The site on this target, a molybdenum cofactor sulfurase middle domain-containing protein from Bacillaceae, posed a problem of mixed chemistry. Its Leu41, Phe49, Ile109 and Tyr111 offered nonpolar surface, but a binder covering them also had to accommodate charged residues such as Lys15, Arg36, Lys46 and Glu48. All structures and outcomes here were computed, not measured, and real binding may differ.

Target sequence: MLIGYMKKIVRHPVKSFYGESVQKSKIMEYGLYGDRSHAYLDEKRKGEFLTITQFPEMVRYKARFAGEEFMDEYPKVEIMTPEGKVADWKDEEIIKEIENKSKRKISTIEYSPSHVPLGSIAEEHI

Starting nanobody, numbered sequentially rather than by an antibody scheme: QVQLVESGGGLVQAEGSLRLSCLVSGDVYRILQIGWYRQAPGKQREFVARIVRDVKIYYADSVRGRFTISKDNSKKTLYLQMGSLQPEDTAVYYCRLEDDDEYWGQGTQVTVSS

Computed backbone of the complex, before any changes:
Amino acid sequence: MLIGYMKKIVRHPVKSFYGESVQKSKIMEYGLYGDRSHAYLDEKRKGEFLTITQFPEMVRYKARFAGEEFMDEYPKVEIMTPEGKVADWKDEEIIKEIENKSKRKISTIEYSPSHVPLGSIAEEHI
Amino acid sequence: QVQLVESGGGLVQAEGSLRLSCLVSGDVYRILQIGWYRQAPGKQREFVARIVRDVKIYYADSVRGRFTISKDNSKKTLYLQMGSLQPEDTAVYYCRLEDDDEYWGQGTQVTVSS
């Protein structure tokens, strides 16, 4: 649920990657729009999130939303690698790079901007 | 504050079935993962099953084909349907939820007699 806007903030489109500075962001019930909405999963650990524990170099990858923010879908997520390559966060070469450096089999997952699954308490009490 | 309350444990004969429930209460705005773990006496807690972001389901190899994880968002409840139970499944079963923080339930005892 959209609550308002903030200015000059840092948000993280991809969990454990370096974030982006933005002039404003929608404020949702869970926090900033799209914050940690995208993640890599470690298939060797049965879908635990890939984090700096398994792949310390993650802090050197930068992620940003590239496009207009909608309530029913996220804009494209662009990654800048430590070497400066820019690509989509699900780009086949990026996935191979991450797998090679981390020695993990990974998959991708994202949260819907408008859906609040198990544990939602969006309804208000009177 | 988030609370997880497991129920449905008990004593059951080998080859029997049980259904565990985990009720999620409190202010949970977004769930990244939710699942089941278990701990047998003298052993480390081990992964059983999880749901990641409502879309991906994972099982430990030891329970795949016998256990089914599911949830009901309207009831804020996670389930574990356990079939073909064996004495080796005897353990305390815990519900785990991750949003920005990690939460655990108090556990429910499952005892499978031979």

## Step 1: I31M/Y58R/Y59G

In the binder's CDR1, Ile31 rested on target Leu118. In CDR2, Tyr58 hydrogen-bonded to target Glu43 and lay against Lys46 and Gly47, while Tyr59 grazed Lys46. Following the replacements, the binder was predicted to bind much less tightly. No reliable pose emerged; losing the ring at 58 was one possible cause.

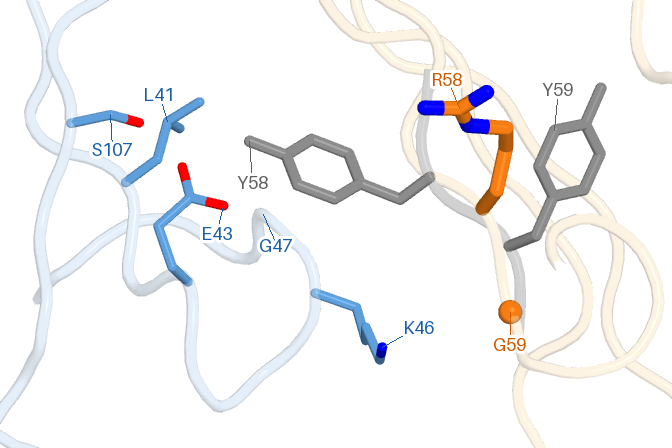
Y58R and Y59G laid onto the earlier pose near target Glu43, Lys46 and Gly47, with old side chains gray, new ones orange and target residues blue. Dashes in these pictures mark polar contacts in a single prediction; a bond that most other predictions lack is treated as absent in the text.

## Step 2: Q33Y/K56L

Gln33 in CDR1 hydrogen-bonded to target Glu48 and touched Phe49; Lys56 in CDR2 bonded to target Ser107 and the Thr108 backbone and contacted Ile109. The pair lowered predicted binding. The pose was uncertain, though leucine could not have kept the lysine's hydrogen bonds.

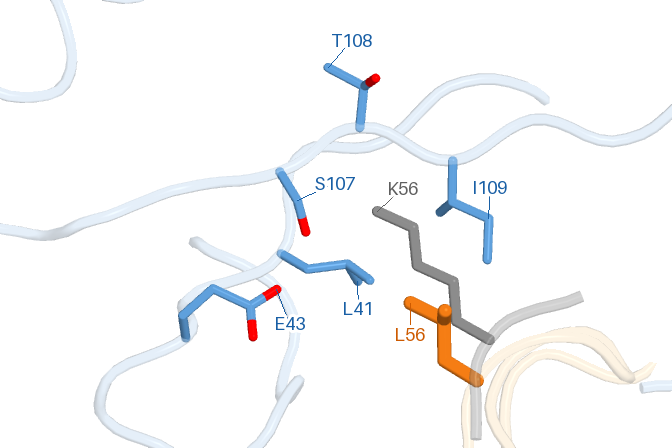
K56L beside target Ser107, Thr108 and Ile109.

## Step 3: R30M/D54F

Arg30 in CDR1 lay against target Tyr30 and Tyr111 and bonded to the Asp35 backbone; Asp54 in CDR2 touched target Pro117. Modelled binding was greatly diminished. Without a dependable pose, neither replacement could be singled out.

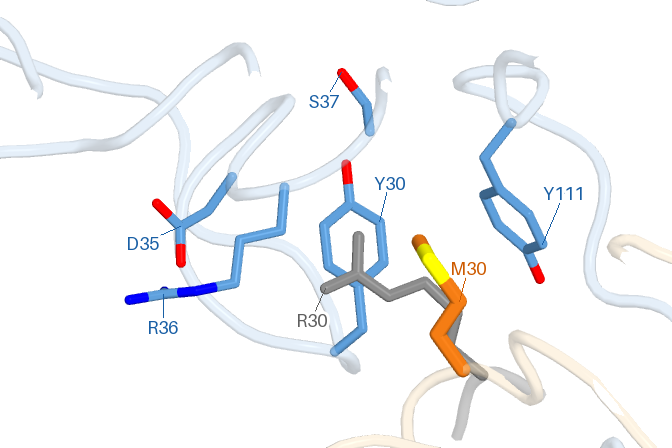
R30M laid onto the earlier pose near target Tyr30, Asp35 and Tyr111.

## Step 4: R30S/E98I

This step replaced the same arginine along with Glu98 in CDR3, which touched target Phe49 near the like-charged Glu48. The variant was expected to bind less tightly. Its placement was unresolved, but serine may have been too small to cover the target's tyrosines.

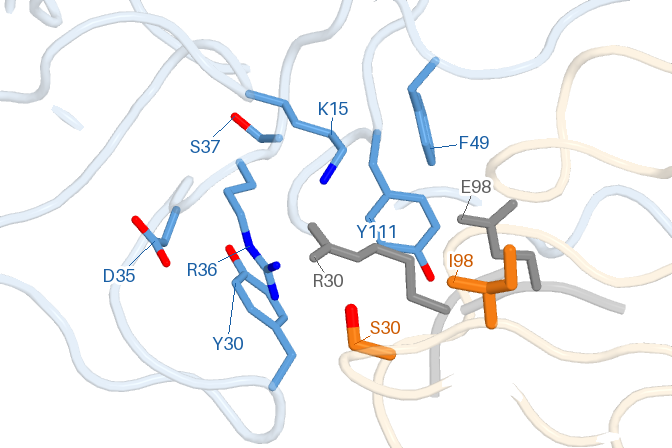
R30S and E98I with target Tyr30, Phe49 and Tyr111.

## Step 5: R30H/R53M

Arg30 was replaced together with Arg53 in CDR2, which bonded to the backbone of target Arg36 and Ser37 and contacted Ile109 and Tyr111. These replacements raised predicted binding and were carried forward. His30 kept both target tyrosines and added Arg36, while Met53 lay against target Ser37, Phe49, Ile109, Glu110 and Tyr111. Methionine plausibly suited this largely nonpolar patch, and shedding positive charge near target Arg36 may have helped, though neither replacement was tested alone.

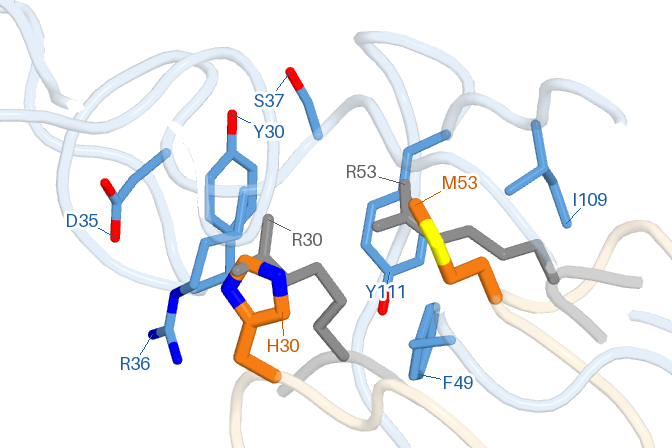
R53M and R30H among target Tyr30, Arg36, Phe49, Ile109 and Tyr111.

## Step 6: Y29A/V52Y

In the best design so far, Tyr29 in CDR1 only brushed target Glu29, Tyr30 and Pro117, while Val52 in CDR2 sat against target Phe49 and Ile109. Computed binding was sharply diminished. No trustworthy pose remained, possibly because tyrosine overfilled the valine's space.

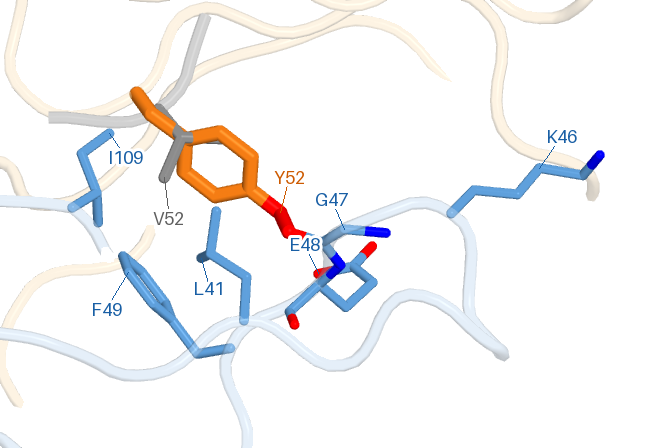
V52Y near target Leu41, Phe49 and Ile109.

## Step 7: Y29P

The lightly engaged Tyr29 was replaced alone. The binder was then predicted to bind more tightly, and the proline was kept. Pro29 settled against target Tyr30; its backbone-constraining ring may also have helped shape CDR1.

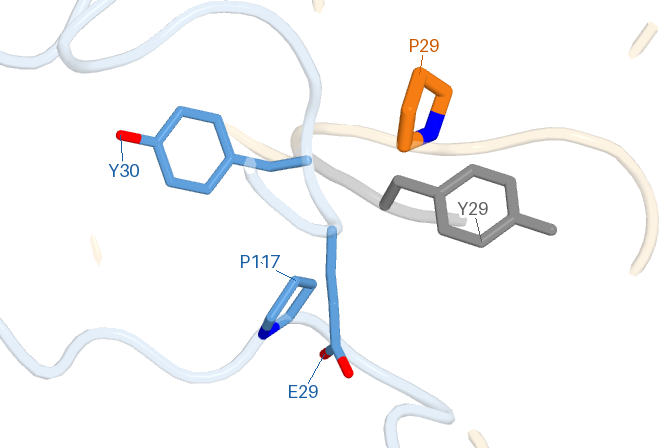
Y29P with target Glu29, Tyr30 and Pro117.

## Step 8: V52Y

The binder's Val52 now contacted target Leu41, Phe49 and Ile109. Replacing it alone lowered predicted binding steeply. Again no reliable pose formed, suggesting that this hydrophobic cluster had no room for a large ring.

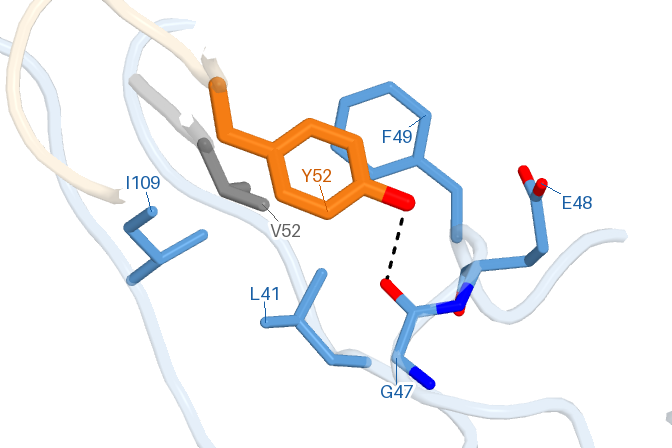
V52Y among target Leu41, Phe49 and Ile109.

## Step 9: Y58E/R96N/E98K

Tyr58 covered target Leu41, Lys46 and Gly47. In CDR3, Arg96 formed a salt bridge with target Glu48, and Glu98 formed one with Lys15 while touching Phe49. Modelled binding was greatly diminished. Glu58 retained only target Lys46, and Asn96 made no stable contact. Lys98 took over the bridge to target Glu48, but that apparently could not repay the lost packing and original charge pairs.

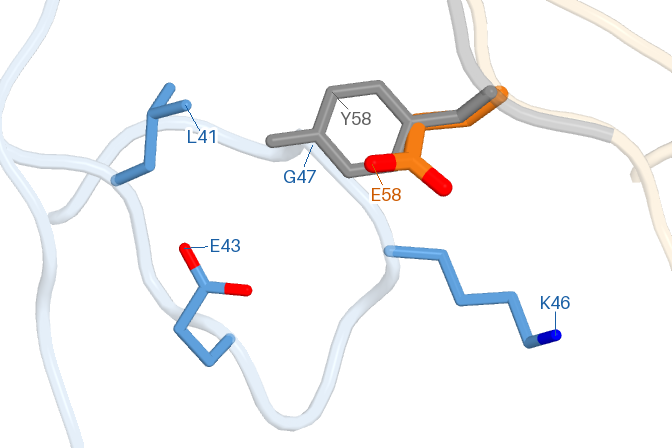
Y58E near target Leu41, Glu43, Lys46 and Gly47.

## Step 10: V52L/M53L/D99E

Val52 and Met53 shared target Phe49 and Ile109, while Asp99 in CDR3 skimmed target Lys15 and Arg36. The variant was expected to bind far less tightly. Leu52 traded target Ile109 for Gly47, Leu53 lost Ser37, and Glu99 only grazed Arg36. These modest shifts did not fully explain the drop, though side-chain shape may have mattered as much as hydrophobicity.

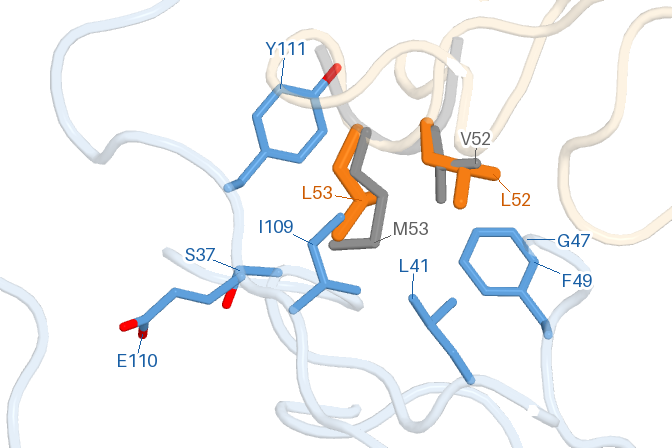
M53L and V52L with target Ser37, Leu41, Phe49 and Ile109.

## Step 11: I31P/L32V/I34L

In CDR1, Ile31 touched target Leu118 and made a backbone hydrogen bond to Tyr111. Leu32 sat among target Lys15, Arg36, Phe49 and Tyr111, and Ile34 had no lasting contact. The replacements raised predicted binding, and all were carried forward.

The loop appeared to shift by one residue: Pro31 took over Leu32's contacts, Val32 assumed the backbone bond, and Leu34 brushed target Leu118. The binder's Val28 also reached target Leu118, and His30 gained a hydrogen bond to target His115. This reseating seemingly outweighed the loss of Pro29's packing and of bonds from binder Gln33 and Tyr37 to target Glu48.

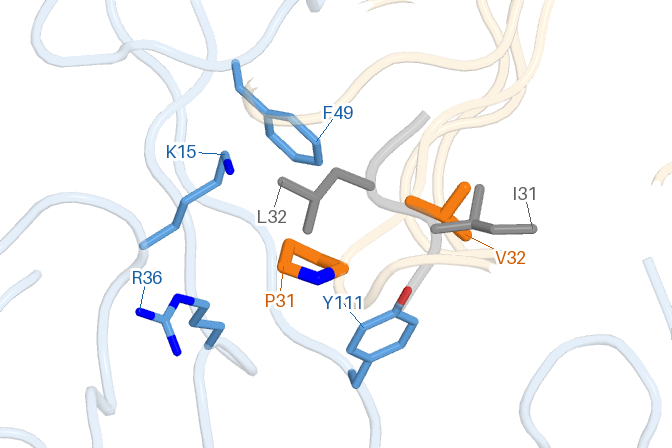
I31P and L32V near target Lys15, Arg36, Phe49 and Tyr111, with the old binder laid onto the new pose.

## Step 12: P31I

This step restored isoleucine where Pro31 met target Lys15, Arg36, Phe49 and Tyr111. Computed binding was diminished. Ile31 touched the same residues, but His30 lost target His115, and the backbone bond to Tyr111 moved from Val32 to His30. Proline's value therefore probably lay in holding the loop's shape.

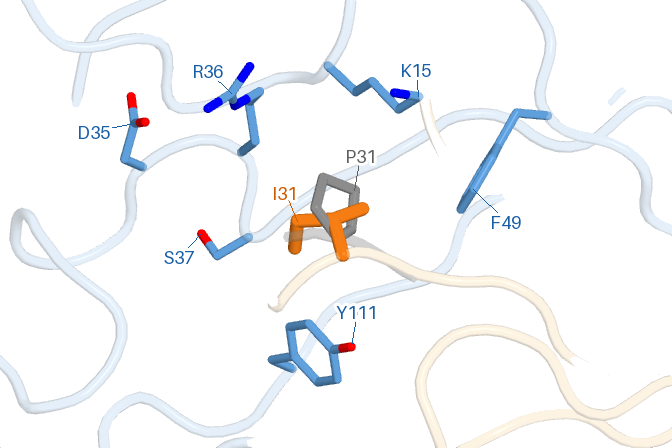
P31I among target Lys15, Arg36, Phe49 and Tyr111.

## Step 13: V32F/Q33I/Y58G

Val32 bonded through its backbone to target Tyr111, Gln33 bonded to the target's Gly47 backbone and touched Phe49, and Tyr58 spanned target Leu41, Glu43, Lys46 and Gly47. The binder was predicted to bind less tightly afterward. Phe32 made only glancing contacts, Ile33 lay against target Glu48 and Phe49 without a hydrogen bond, and Gly58 lost touch. The added nonpolar bulk apparently did not make up for the missing bonds and ring.

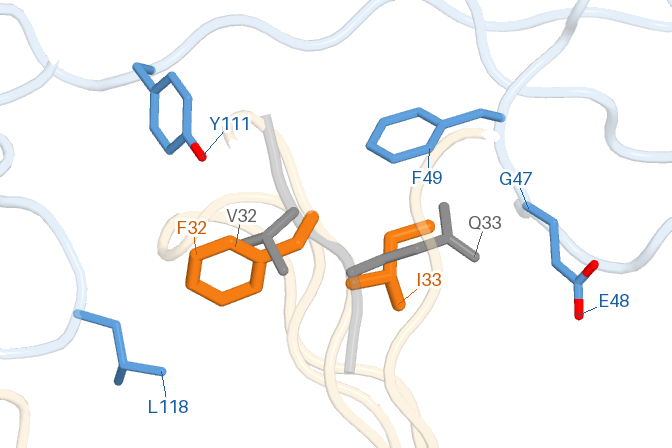
Q33I and V32F near target Gly47, Glu48, Phe49 and Tyr111.

## Step 14: H30F/P31D/L34F

His30 bonded to target His115 and the Asp35 backbone, Pro31 sat between the target's charged and aromatic residues, and Leu34 brushed target Leu118. The changes lowered predicted binding. Phe30 kept the target tyrosines but lost His115, and Phe34 rested on Leu118. Asp31 formed salt bridges with target Lys15 and Arg36 but gave up Phe49 and Tyr111, while binder Arg96 and Asp100 lost their bridges. Matching charges seemed insufficient to offset these losses.

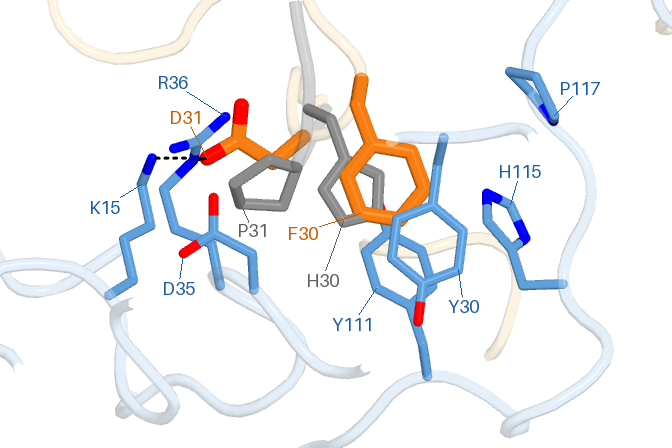
H30F and P31D with target Lys15, Tyr30, Arg36, Tyr111 and His115.

## Step 15: R50Y/Y58R

Arg50 in CDR2 paired with target Glu48 and bonded to the Arg45 and Lys46 backbone, while Tyr58 covered the neighboring target surface. Modelled binding was diminished. Tyr50 kept only the bond to target Lys46, and Arg58 paired with Glu43 but lost the ring's packing. One salt bridge had replaced another, probably at the cost of close fit.

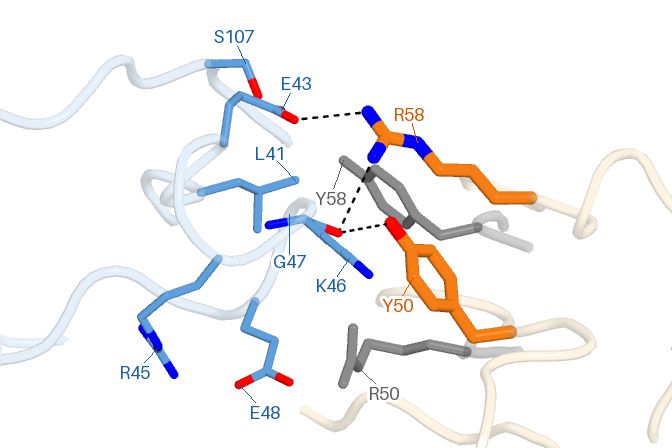
R50Y and Y58R near target Glu43, Arg45, Lys46 and Glu48.

## Step 16: H30I/D100E

His30 contacted target Tyr30, Asp35, Tyr111 and His115, and Asp100 in CDR3 paired with target Lys15. The variant was expected to bind about as tightly as the best design so far, which was retained. Ile30 touched only target Tyr30, and Glu100 had no persistent partner. The contacts did not explain this tolerance, but the lost bonds were apparently dispensable.

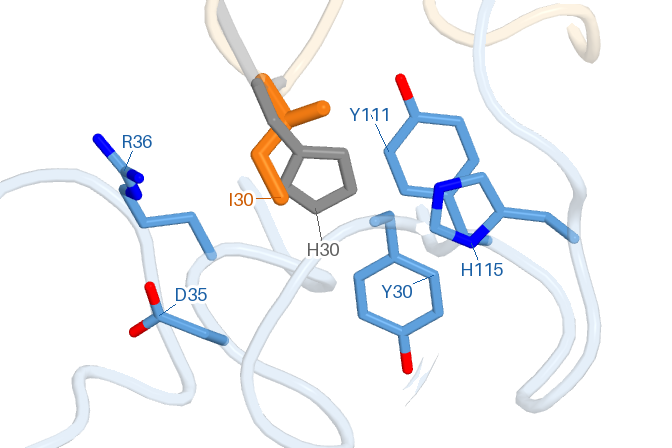
H30I near target Tyr30, Asp35, Tyr111 and His115.

## What the predictions favor

The best design came from step 11 and carried Y29P/R30H/I31P/L32V/I34L/R53M. It had a confidently modelled interface and was predicted to bind far more tightly than the start.

Final sequence: QVQLVESGGGLVQAEGSLRLSCLVSGDVPHPVQLGWYRQAPGKQREFVARIVMDVKIYYADSVRGRFTISKDNSKKTLYLQMGSLQPEDTAVYYCRLEDDDEYWGQGTQVTVSS

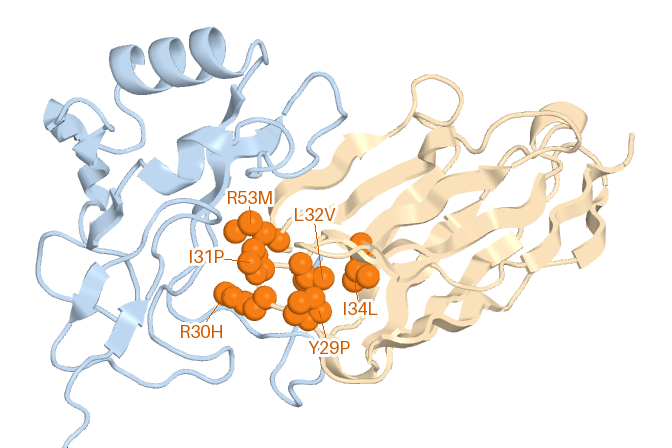
The final complex, with the target pale blue, the binder pale orange and side chains that differ from the start as orange spheres.

The predictions favored close nonpolar packing on target Leu41, Phe49, Ile109 and Tyr111, supplied by a compact valine at binder position 52, a flexible methionine at 53 and proline at 31. Proline also helped at 29, and Val32 supplied a backbone bond to target Tyr111. Position 30 accepted histidine or, alongside D100E, isoleucine.

Along the target's loop from Glu43 to Glu48, the favored binder kept Gln33 for hydrogen bonding, Arg50 and Arg96 for charge pairing, and the ring of Tyr58, although these were only ever replaced in combination. The predictions argued against a large ring at 52, leucines at 52 and 53 together with D99E, removing the proline at 31, and trading broad packing for new salt bridges.